# Fitting a nanobody to an archaeal ABM domain

A tryptophan sits on a helix of an ABM domain-containing protein from Archaea, with a histidine next door and a patch of greasy strand residues nearby. This surface is our target, and the binder is a 117-residue nanobody.

Target sequence: MNSVKDSLWLETVVCSARKGVDARLERMLEARQEMRRRTEGCVRAWVSRSMDGQPMFLLQAIYEDQESWHRSAKRVADELDSRDGGIETLLGGPPLVGIFSLDPSNLDLGKA

Starting nanobody: QVQLQESGGGLVQAGGSLRLSCAASGSISGIMSMGWYRQAPGKQRELVAVIYKENADYADSVKGRFTISRDNAKNTVYLQMDSLRPEDTAVYYCNALVSPLTGKFYWGQGTQVTVSS

Backbone model:
Amino acid sequence: MNSVKDSLWLETVVCSARKGVDARLERMLEARQEMRRRTEGCVRAWVSRSMDGQPMFLLQAIYEDQESWHRSAKRVADELDSRDGGIETLLGGPPLVGIFSLDPSNLDLGKA
Amino acid sequence: QVQLQESGGGLVQAGGSLRLSCAASGSISGIMSMGWYRQAPGKQRELVAVIYKENADYADSVKGRFTISRDNAKNTVYLQMDSLRPEDTAVYYCNALVSPLTGKFYWGQGTQVTVSS
């Protein structure tokens, strides 16, 4: 039976590094995604870099529910942003951010 | 640069009700989610309820008794607390999540809720 609780929460972020700091930004983004992966209720989290060599990054994270998304954001703020100042000053412009529904069946891609 | 103002706390008998309010001001256009946390003496601050657009979610301990709602025109979030128990006694903090990427969290100063038996 498909219910409201079958939907996952997909956070998607696209951002670009300011000139000269793409390696540092990538390391900081990976640290944030590693923290998310270790937080209860986060199903997946990763960072991808653009294939065309530009210093553009895609972050995605999948959460079981809104509570898990909120908890993960608080943990990153408390444990990482407080120590390193966050990533905002390294960005070349405003990031694109979205929160989307995700059908769990799309995560079982090995059978498709 | 977001300011959060809580109100509505106080002393109430077990089984009673309270309604908390939290008004957001300042640079509010980036607020994605708002919520309520609480902290009882000697315990860690725990999530009570969160709301993103029309999607509300609750801690198991308050489900069915508490209702979160949001008035986007007033940039205000409410927590209706019914069937209160002594274990609900805590300082209740409003929070706003701005930009998940940077992890910006804003907190109110908290409002005390005391439920007497």

All structures here are computer models, and every change in binding is predicted from them rather than measured. Residues are numbered sequentially along each chain, not by an antibody scheme.

That tryptophan is the target's Trp69, and the binder's Met32, Ser33, Tyr52 and Leu97 gather around it. The binder's CDR2 loop lies by target Gln66, while CDR3 reaches toward Val13, Ile87 and Glu88. Every substitution below is in the binder, and each design is compared with the working design, the best one so far.

## 1. p.Thr102Tyr

Thr102, in CDR3, rests against the target's Glu88. With tyrosine there, predicted affinity is about the same.

The ring reaches target Ile87, Leu91 and Pro95 as well as Glu88, but the binder's Leu101 gives up Ile87 and Pro95 and meets Arg36 and Leu59 instead. The tyrosine seems mostly to take over its neighbour's contacts. Thr102 stays.

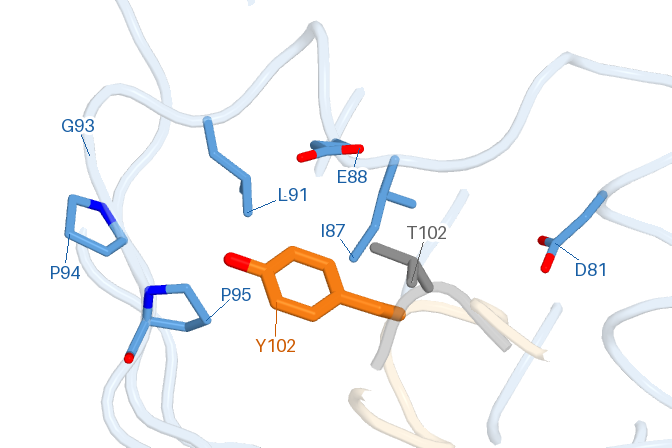
The p.Thr102Tyr site with target Ile87, Glu88, Leu91 and Pro95; in close-ups the old side chain is gray, the new one orange and the target blue. Here and below, any dashes link polar atoms that lie close in one sampled model; the text follows the consensus of the predictions, so the two can differ.

## 2. p.Gly103Trp

Gly103 in CDR3 only grazes the target's Ala73, Ala77 and Asp81. Swapping it for tryptophan lowers predicted affinity.

The variant has no reliable modelled placement on the target. There may be too little room for so large a ring, or the loop may need glycine's flexibility. The glycine is kept.

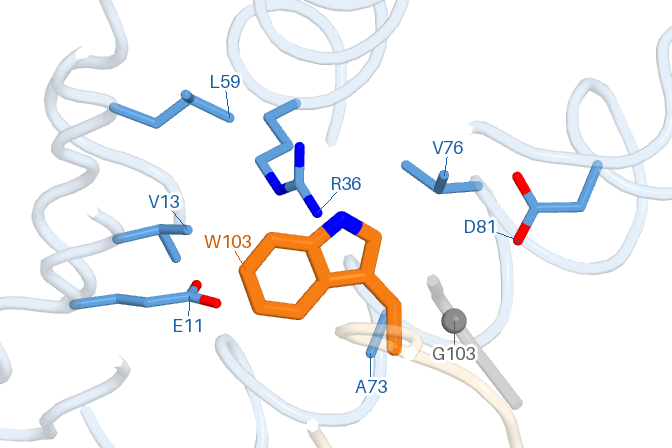
Position 103 with p.Gly103Trp, shown with target Arg36, Ala73, Val76 and Asp81.

## 3. p.Val50Thr and p.Thr102His

Val50 in CDR2 lies against target Gln66 and His70, and Thr102 against Glu88. Predicted affinity is lower for this pair, which is dropped.

How the variant would sit is uncertain. Threonine has valine's shape but adds a hydroxyl, which can be costly to bury, and histidine brings a polar ring to CDR3. Either could be responsible.

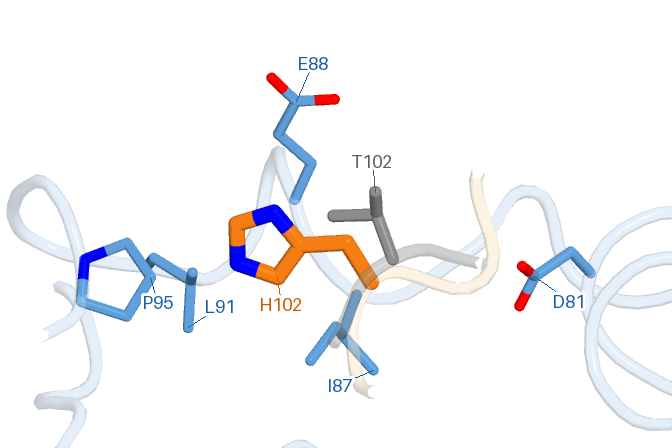
A close-up of p.Thr102His with target Ile87, Glu88, Leu91 and Pro95.

## 4. p.Leu101Arg

CDR3's Leu101 nestles among the target's Val13, Ile87 and Pro95. Arginine in its place gives lower predicted affinity.

No dependable binding arrangement emerges. These neighbours are all nonpolar, so a long, charged side chain probably loses contact with water and gets little in return. Leucine remains.

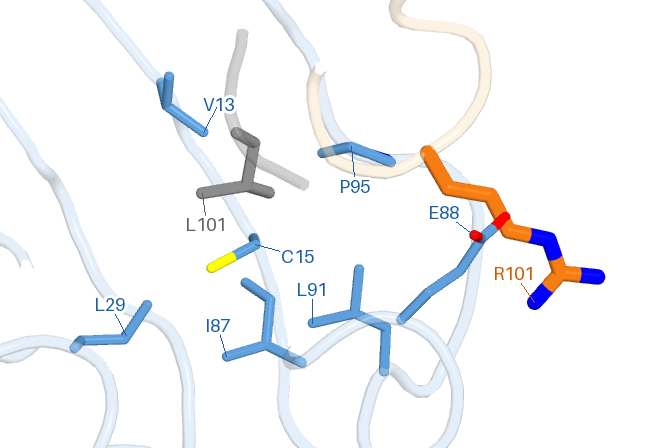
The p.Leu101Arg variant laid onto the earlier design's pose, with target Val13, Cys15, Ile87 and Pro95.

## 5. p.Tyr52Ala

Tyr52 in CDR2 touches target Trp9, Trp69 and Ile99, and makes a backbone hydrogen bond with Gln66. Cut back to alanine, it leaves the design with lower predicted affinity.

The complex can no longer be modelled with confidence. A methyl group cannot cover two tryptophans and an isoleucine, so lost hydrophobic packing is the likely cause. Tyr52 is retained.

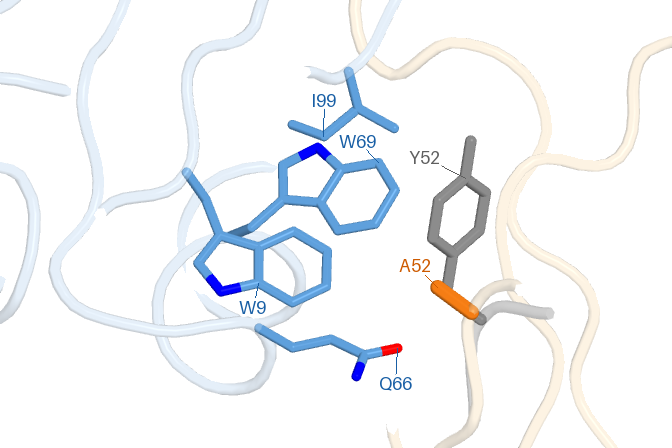
The p.Tyr52Ala substitution beside target Trp9, Gln66, Trp69 and Ile99.

## 6. p.Phe105Leu

Phe105 in CDR3 lies along the target helix, over His70, Ala73 and Lys74. Leucine leaves predicted affinity essentially unchanged.

The smaller side chain keeps only Lys74. Meanwhile, target His70 trades its hydrogen bond with binder Tyr37 for one with Ser33, and Thr102 parts from Glu88. This stretch appears able to rearrange at little net cost, but with nothing gained, phenylalanine stays.

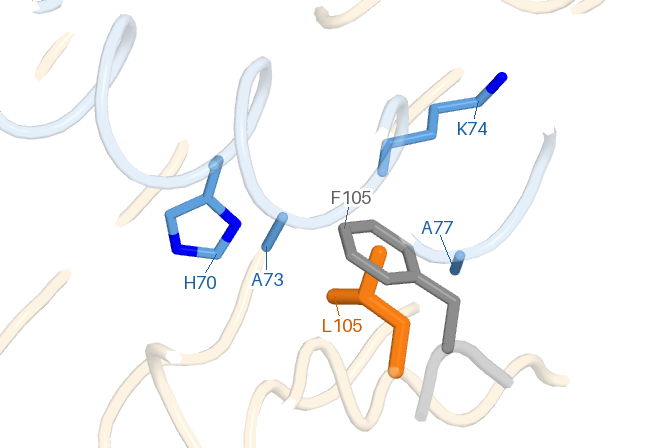
A view of p.Phe105Leu with target His70, Ala73, Lys74 and Ala77.

## 7. p.Asp57Ile and p.Leu101Asp

Asp57 in CDR2 touches the target's Gln66 and sits near two like charges, Asp65 and Glu67. Leu101 contacts Val13, Ile87 and Pro95. Together, the substitutions lower predicted affinity, and neither is carried forward.

The variant's position on the target is unresolved. A carboxylate among nonpolar residues is a plausible culprit, echoing the arginine in design 4, but the isoleucine may contribute too.

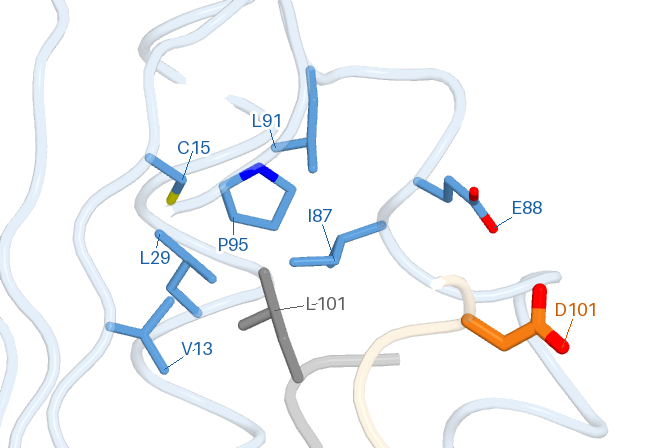
The variant carrying p.Leu101Asp laid onto the earlier design's pose, with target Val13, Leu29, Ile87 and Pro95.

## 8. p.Asp57Asn

Here Asp57 changes alone, keeping roughly its shape but shedding its charge beside target Asp65, Gln66 and Glu67. Predicted affinity comes out lower.

No convincing complex is found. Removing a like charge would ordinarily be expected to help, so the contacts do not explain this result. The aspartate stays.

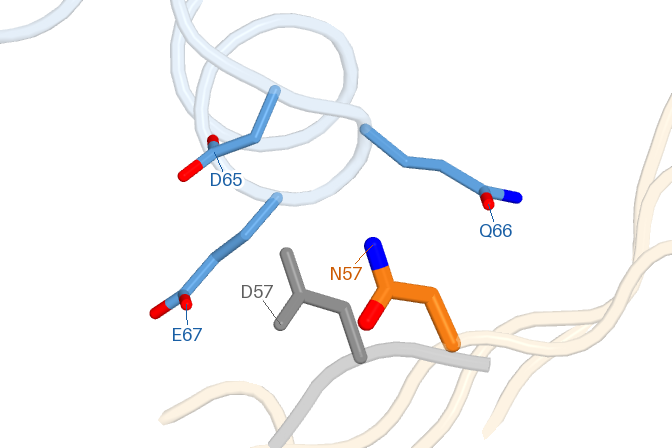
The p.Asp57Asn substitution next to target Asp65, Gln66 and Glu67.

## 9. p.Ser99Asp and p.Thr102Asn

Both positions are in CDR3, where Ser99 has no consistent contact with the target and Thr102 leans on Glu88. Predicted affinity is higher, and this becomes the working design.

Asn102 still touches Glu88 and adds a hydrogen bond to its backbone, while Asp99 just brushes Pro95. Elsewhere, binder Asn55 gains a hydrogen bond to Gln66, and Leu97 leaves Ala73. The bond to Glu88 may steady the loop, though the two substitutions cannot be credited separately.

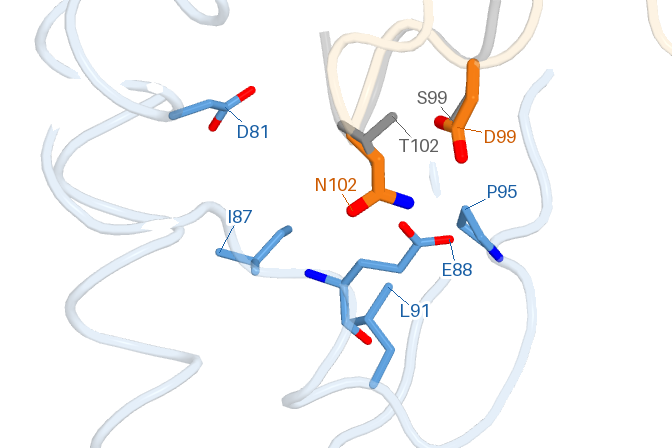
The p.Thr102Asn and p.Ser99Asp substitutions with target Ile87, Glu88, Leu91 and Pro95.

## 10. p.Tyr58Arg

Tyr58 in CDR2 makes only glancing contact with the target's Glu67. Arginine raises predicted affinity and joins the working design.

Its contact with Glu67 is just as faint, and binder Asn55 loses the hydrogen bond it recently gained. No salt bridge appears, but a positive charge may complement the acidic Asp65 and Glu67 from a distance.

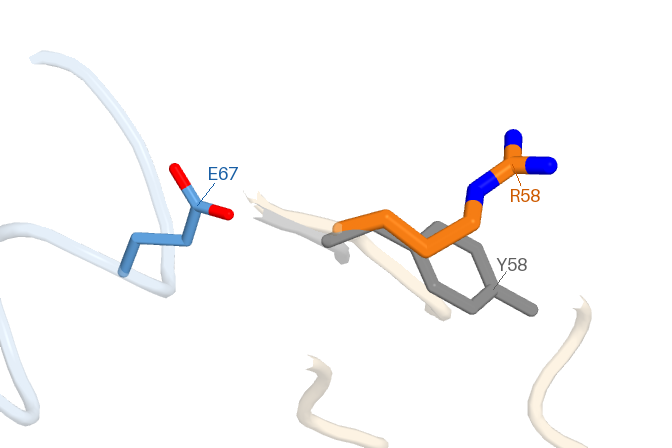
A close-up of p.Tyr58Arg with target Glu67.

## 11. p.Ile51Arg

In the working design, CDR2's Ile51 has a backbone hydrogen bond with target Gln66. With arginine, predicted affinity is far lower.

The variant finds no trustworthy fit. This isoleucine usually points into a nanobody's core, so a charge there may distort the base of CDR2. Ile51 is kept.

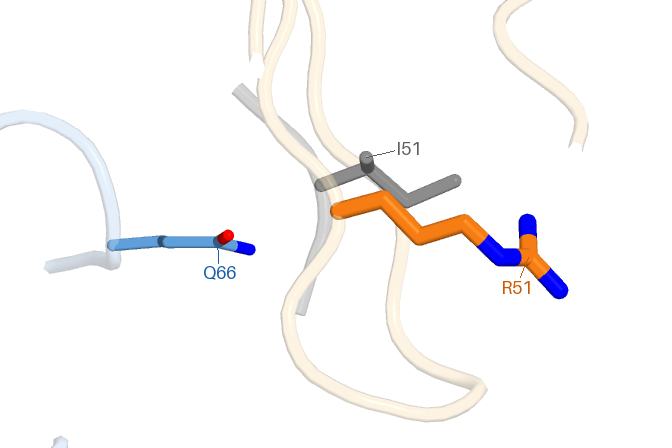
The p.Ile51Arg substitution near target Gln66.

## 12. p.Leu101Met

Leu101 now contacts target Cys15 along with Val13, Ile87 and Pro95. Predicted affinity falls sharply when methionine replaces it.

Again the placement is uncertain. Methionine is nonpolar but longer, unbranched and more flexible. Taken with the charged variants, this suggests a pocket that wants leucine's shape as well as its greasiness. Leucine stays.

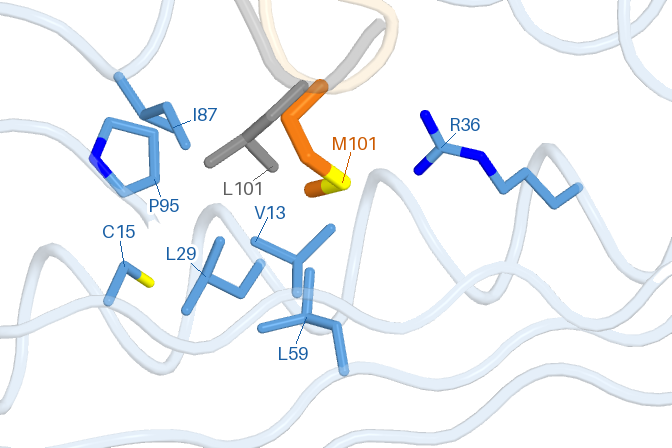
Position 101 with p.Leu101Met, among target Val13, Cys15, Ile87 and Pro95.

## 13. p.Asp57Phe

Asp57 still sits near the target's negative Asp65 and Glu67. Putting phenylalanine there makes predicted affinity much lower, so the aspartate remains.

The ring meets Gln66 and Glu67, and binder Leu97 regains Ala73. However, Met32 loses Trp69, Leu47 loses Glu67, and Ile51 loses its bond to Gln66. Since even the similarly sized asparagine fared poorly, bulk cannot be the whole story; aspartate may help hold CDR2 in shape.

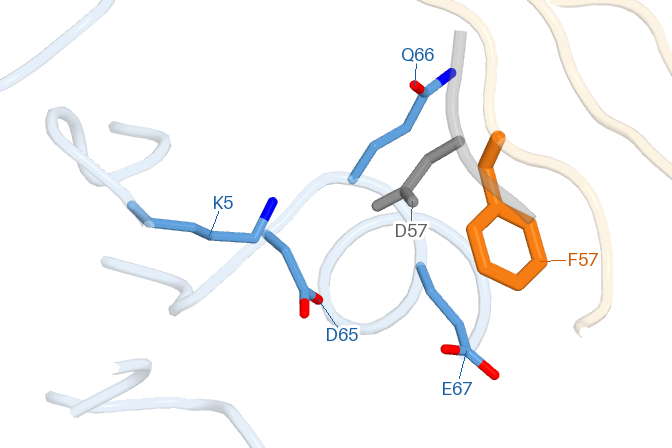
A view of p.Asp57Phe with target Asp65, Gln66 and Glu67.

## 14. p.Leu97Ile

Leu97 in CDR3 presses against target Trp69 and His70. Its isomer isoleucine gives far lower predicted affinity and is not adopted.

Ile97 touches the same residues, but binder Met32 loses Trp69 and Pro100 loses Val97, while Asp57 shifts toward Gln66 and away from Glu67. Branching closer to the backbone may disturb the surrounding fit, although these changes only partly explain so large a drop.

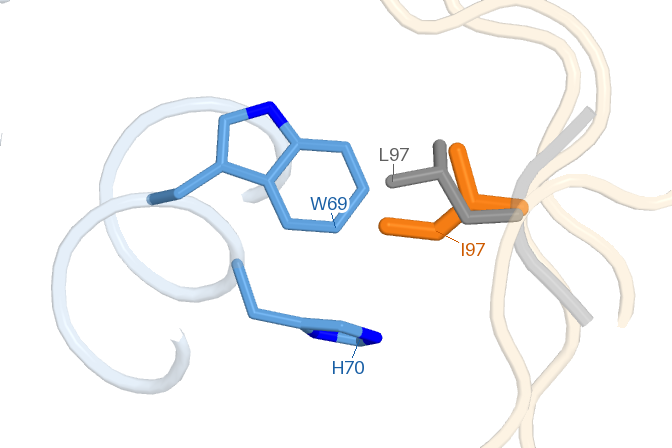
The p.Leu97Ile substitution against target Trp69 and His70.

## 15. p.Asp99Glu and p.Asn102Leu

Asp99 skims the target's Pro95, and Asn102 hydrogen-bonds to the backbone of Glu88. The pair lowers predicted affinity greatly and is set aside.

Leu102 touches Ile87 instead of Glu88, Glu99 only brushes Pro95 and Val97, and binder Pro100 loses Val97. Leucine's side chain cannot make asparagine's hydrogen bond, which may matter, but the longer glutamate could also unsettle the loop.

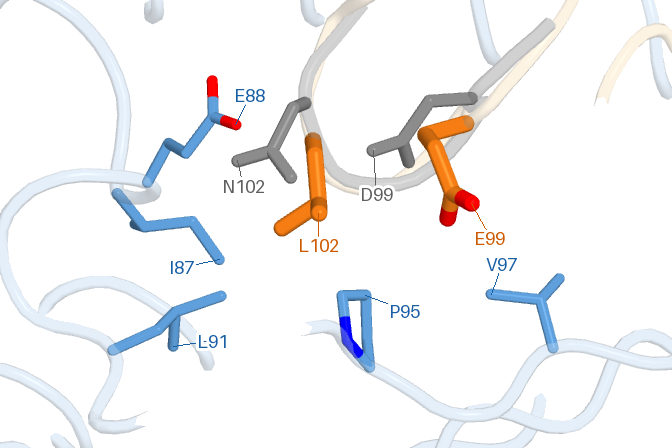
The p.Asn102Leu and p.Asp99Glu substitutions with target Ile87, Glu88, Pro95 and Val97.

## 16. p.Ala56Pro

Ala56 in CDR2 has only fleeting contact with target Gln66. Proline yields higher predicted affinity and is carried forward.

Pro56 makes no lasting contact with the target. Binder Ile51 and Asn55 lose their backbone hydrogen bonds with Gln66, and Asn55 leaves Trp9. Those losses do not explain a gain; proline restricts the backbone and may favor a better-fitting loop shape.

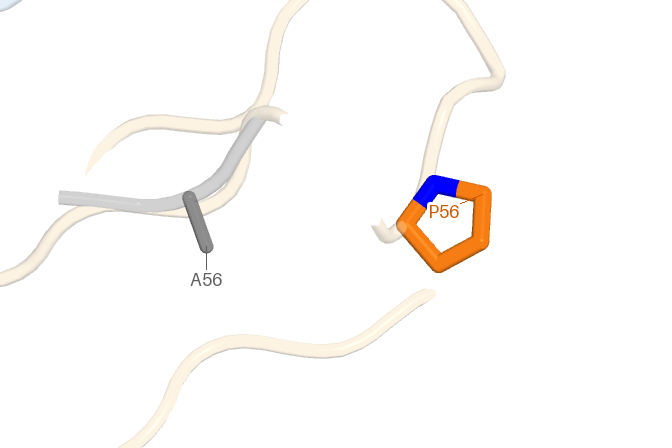
The p.Ala56Pro substitution, with the old binder laid onto the new pose and no target residue close enough to draw.

## What this target wants

Design 16 is the overall best, combining p.Ala56Pro, p.Tyr58Arg, p.Ser99Asp and p.Thr102Asn. Its predicted affinity is far higher than the starting nanobody's, and its modelled interface is moderately confident.

Final nanobody: QVQLQESGGGLVQAGGSLRLSCAASGSISGIMSMGWYRQAPGKQRELVAVIYKENPDRADSVKGRFTISRDNAKNTVYLQMDSLRPEDTAVYYCNALVDPLNGKFYWGQGTQVTVSS

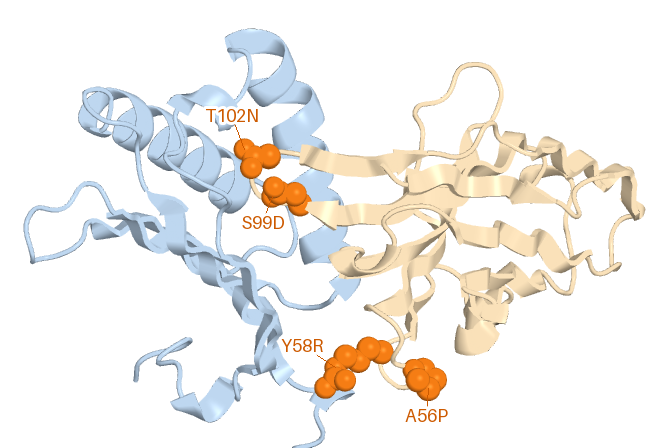
The whole final complex, with the target pale blue, the binder pale orange and the side chains that differ from the start as orange spheres.

In this model, binder Arg58 lies against target Trp9 and makes a backbone hydrogen bond with Gln66, contacts that once belonged to Asn55. The binder's Asp60 also hydrogen-bonds to Gln66, its Tyr37 and Asn95 bond to His70, and its Lys104 forms a salt bridge with Glu88.

The predictions favor well-fitted hydrophobic side chains at the centre: a large ring like Tyr52 across the target's Trp9, Trp69 and Ile99, leucine at binder position 97 against Trp69, and leucine at 101 among Val13, Cys15, Ile87 and Pro95. Binder position 105 is more forgiving, accepting phenylalanine or leucine.

Around the edges, they favor Asn102 at the backbone of target Glu88, in company with Asp99, and a CDR2 carrying Pro56, Asp57 and Arg58. They disfavor charge at binder positions 51 and 101, tryptophan in place of Gly103, and replacing Asp57 simply because it sits near like charges. Even mild-looking swaps of leucine, for isoleucine at 97 or methionine at 101, are predicted to cost a great deal.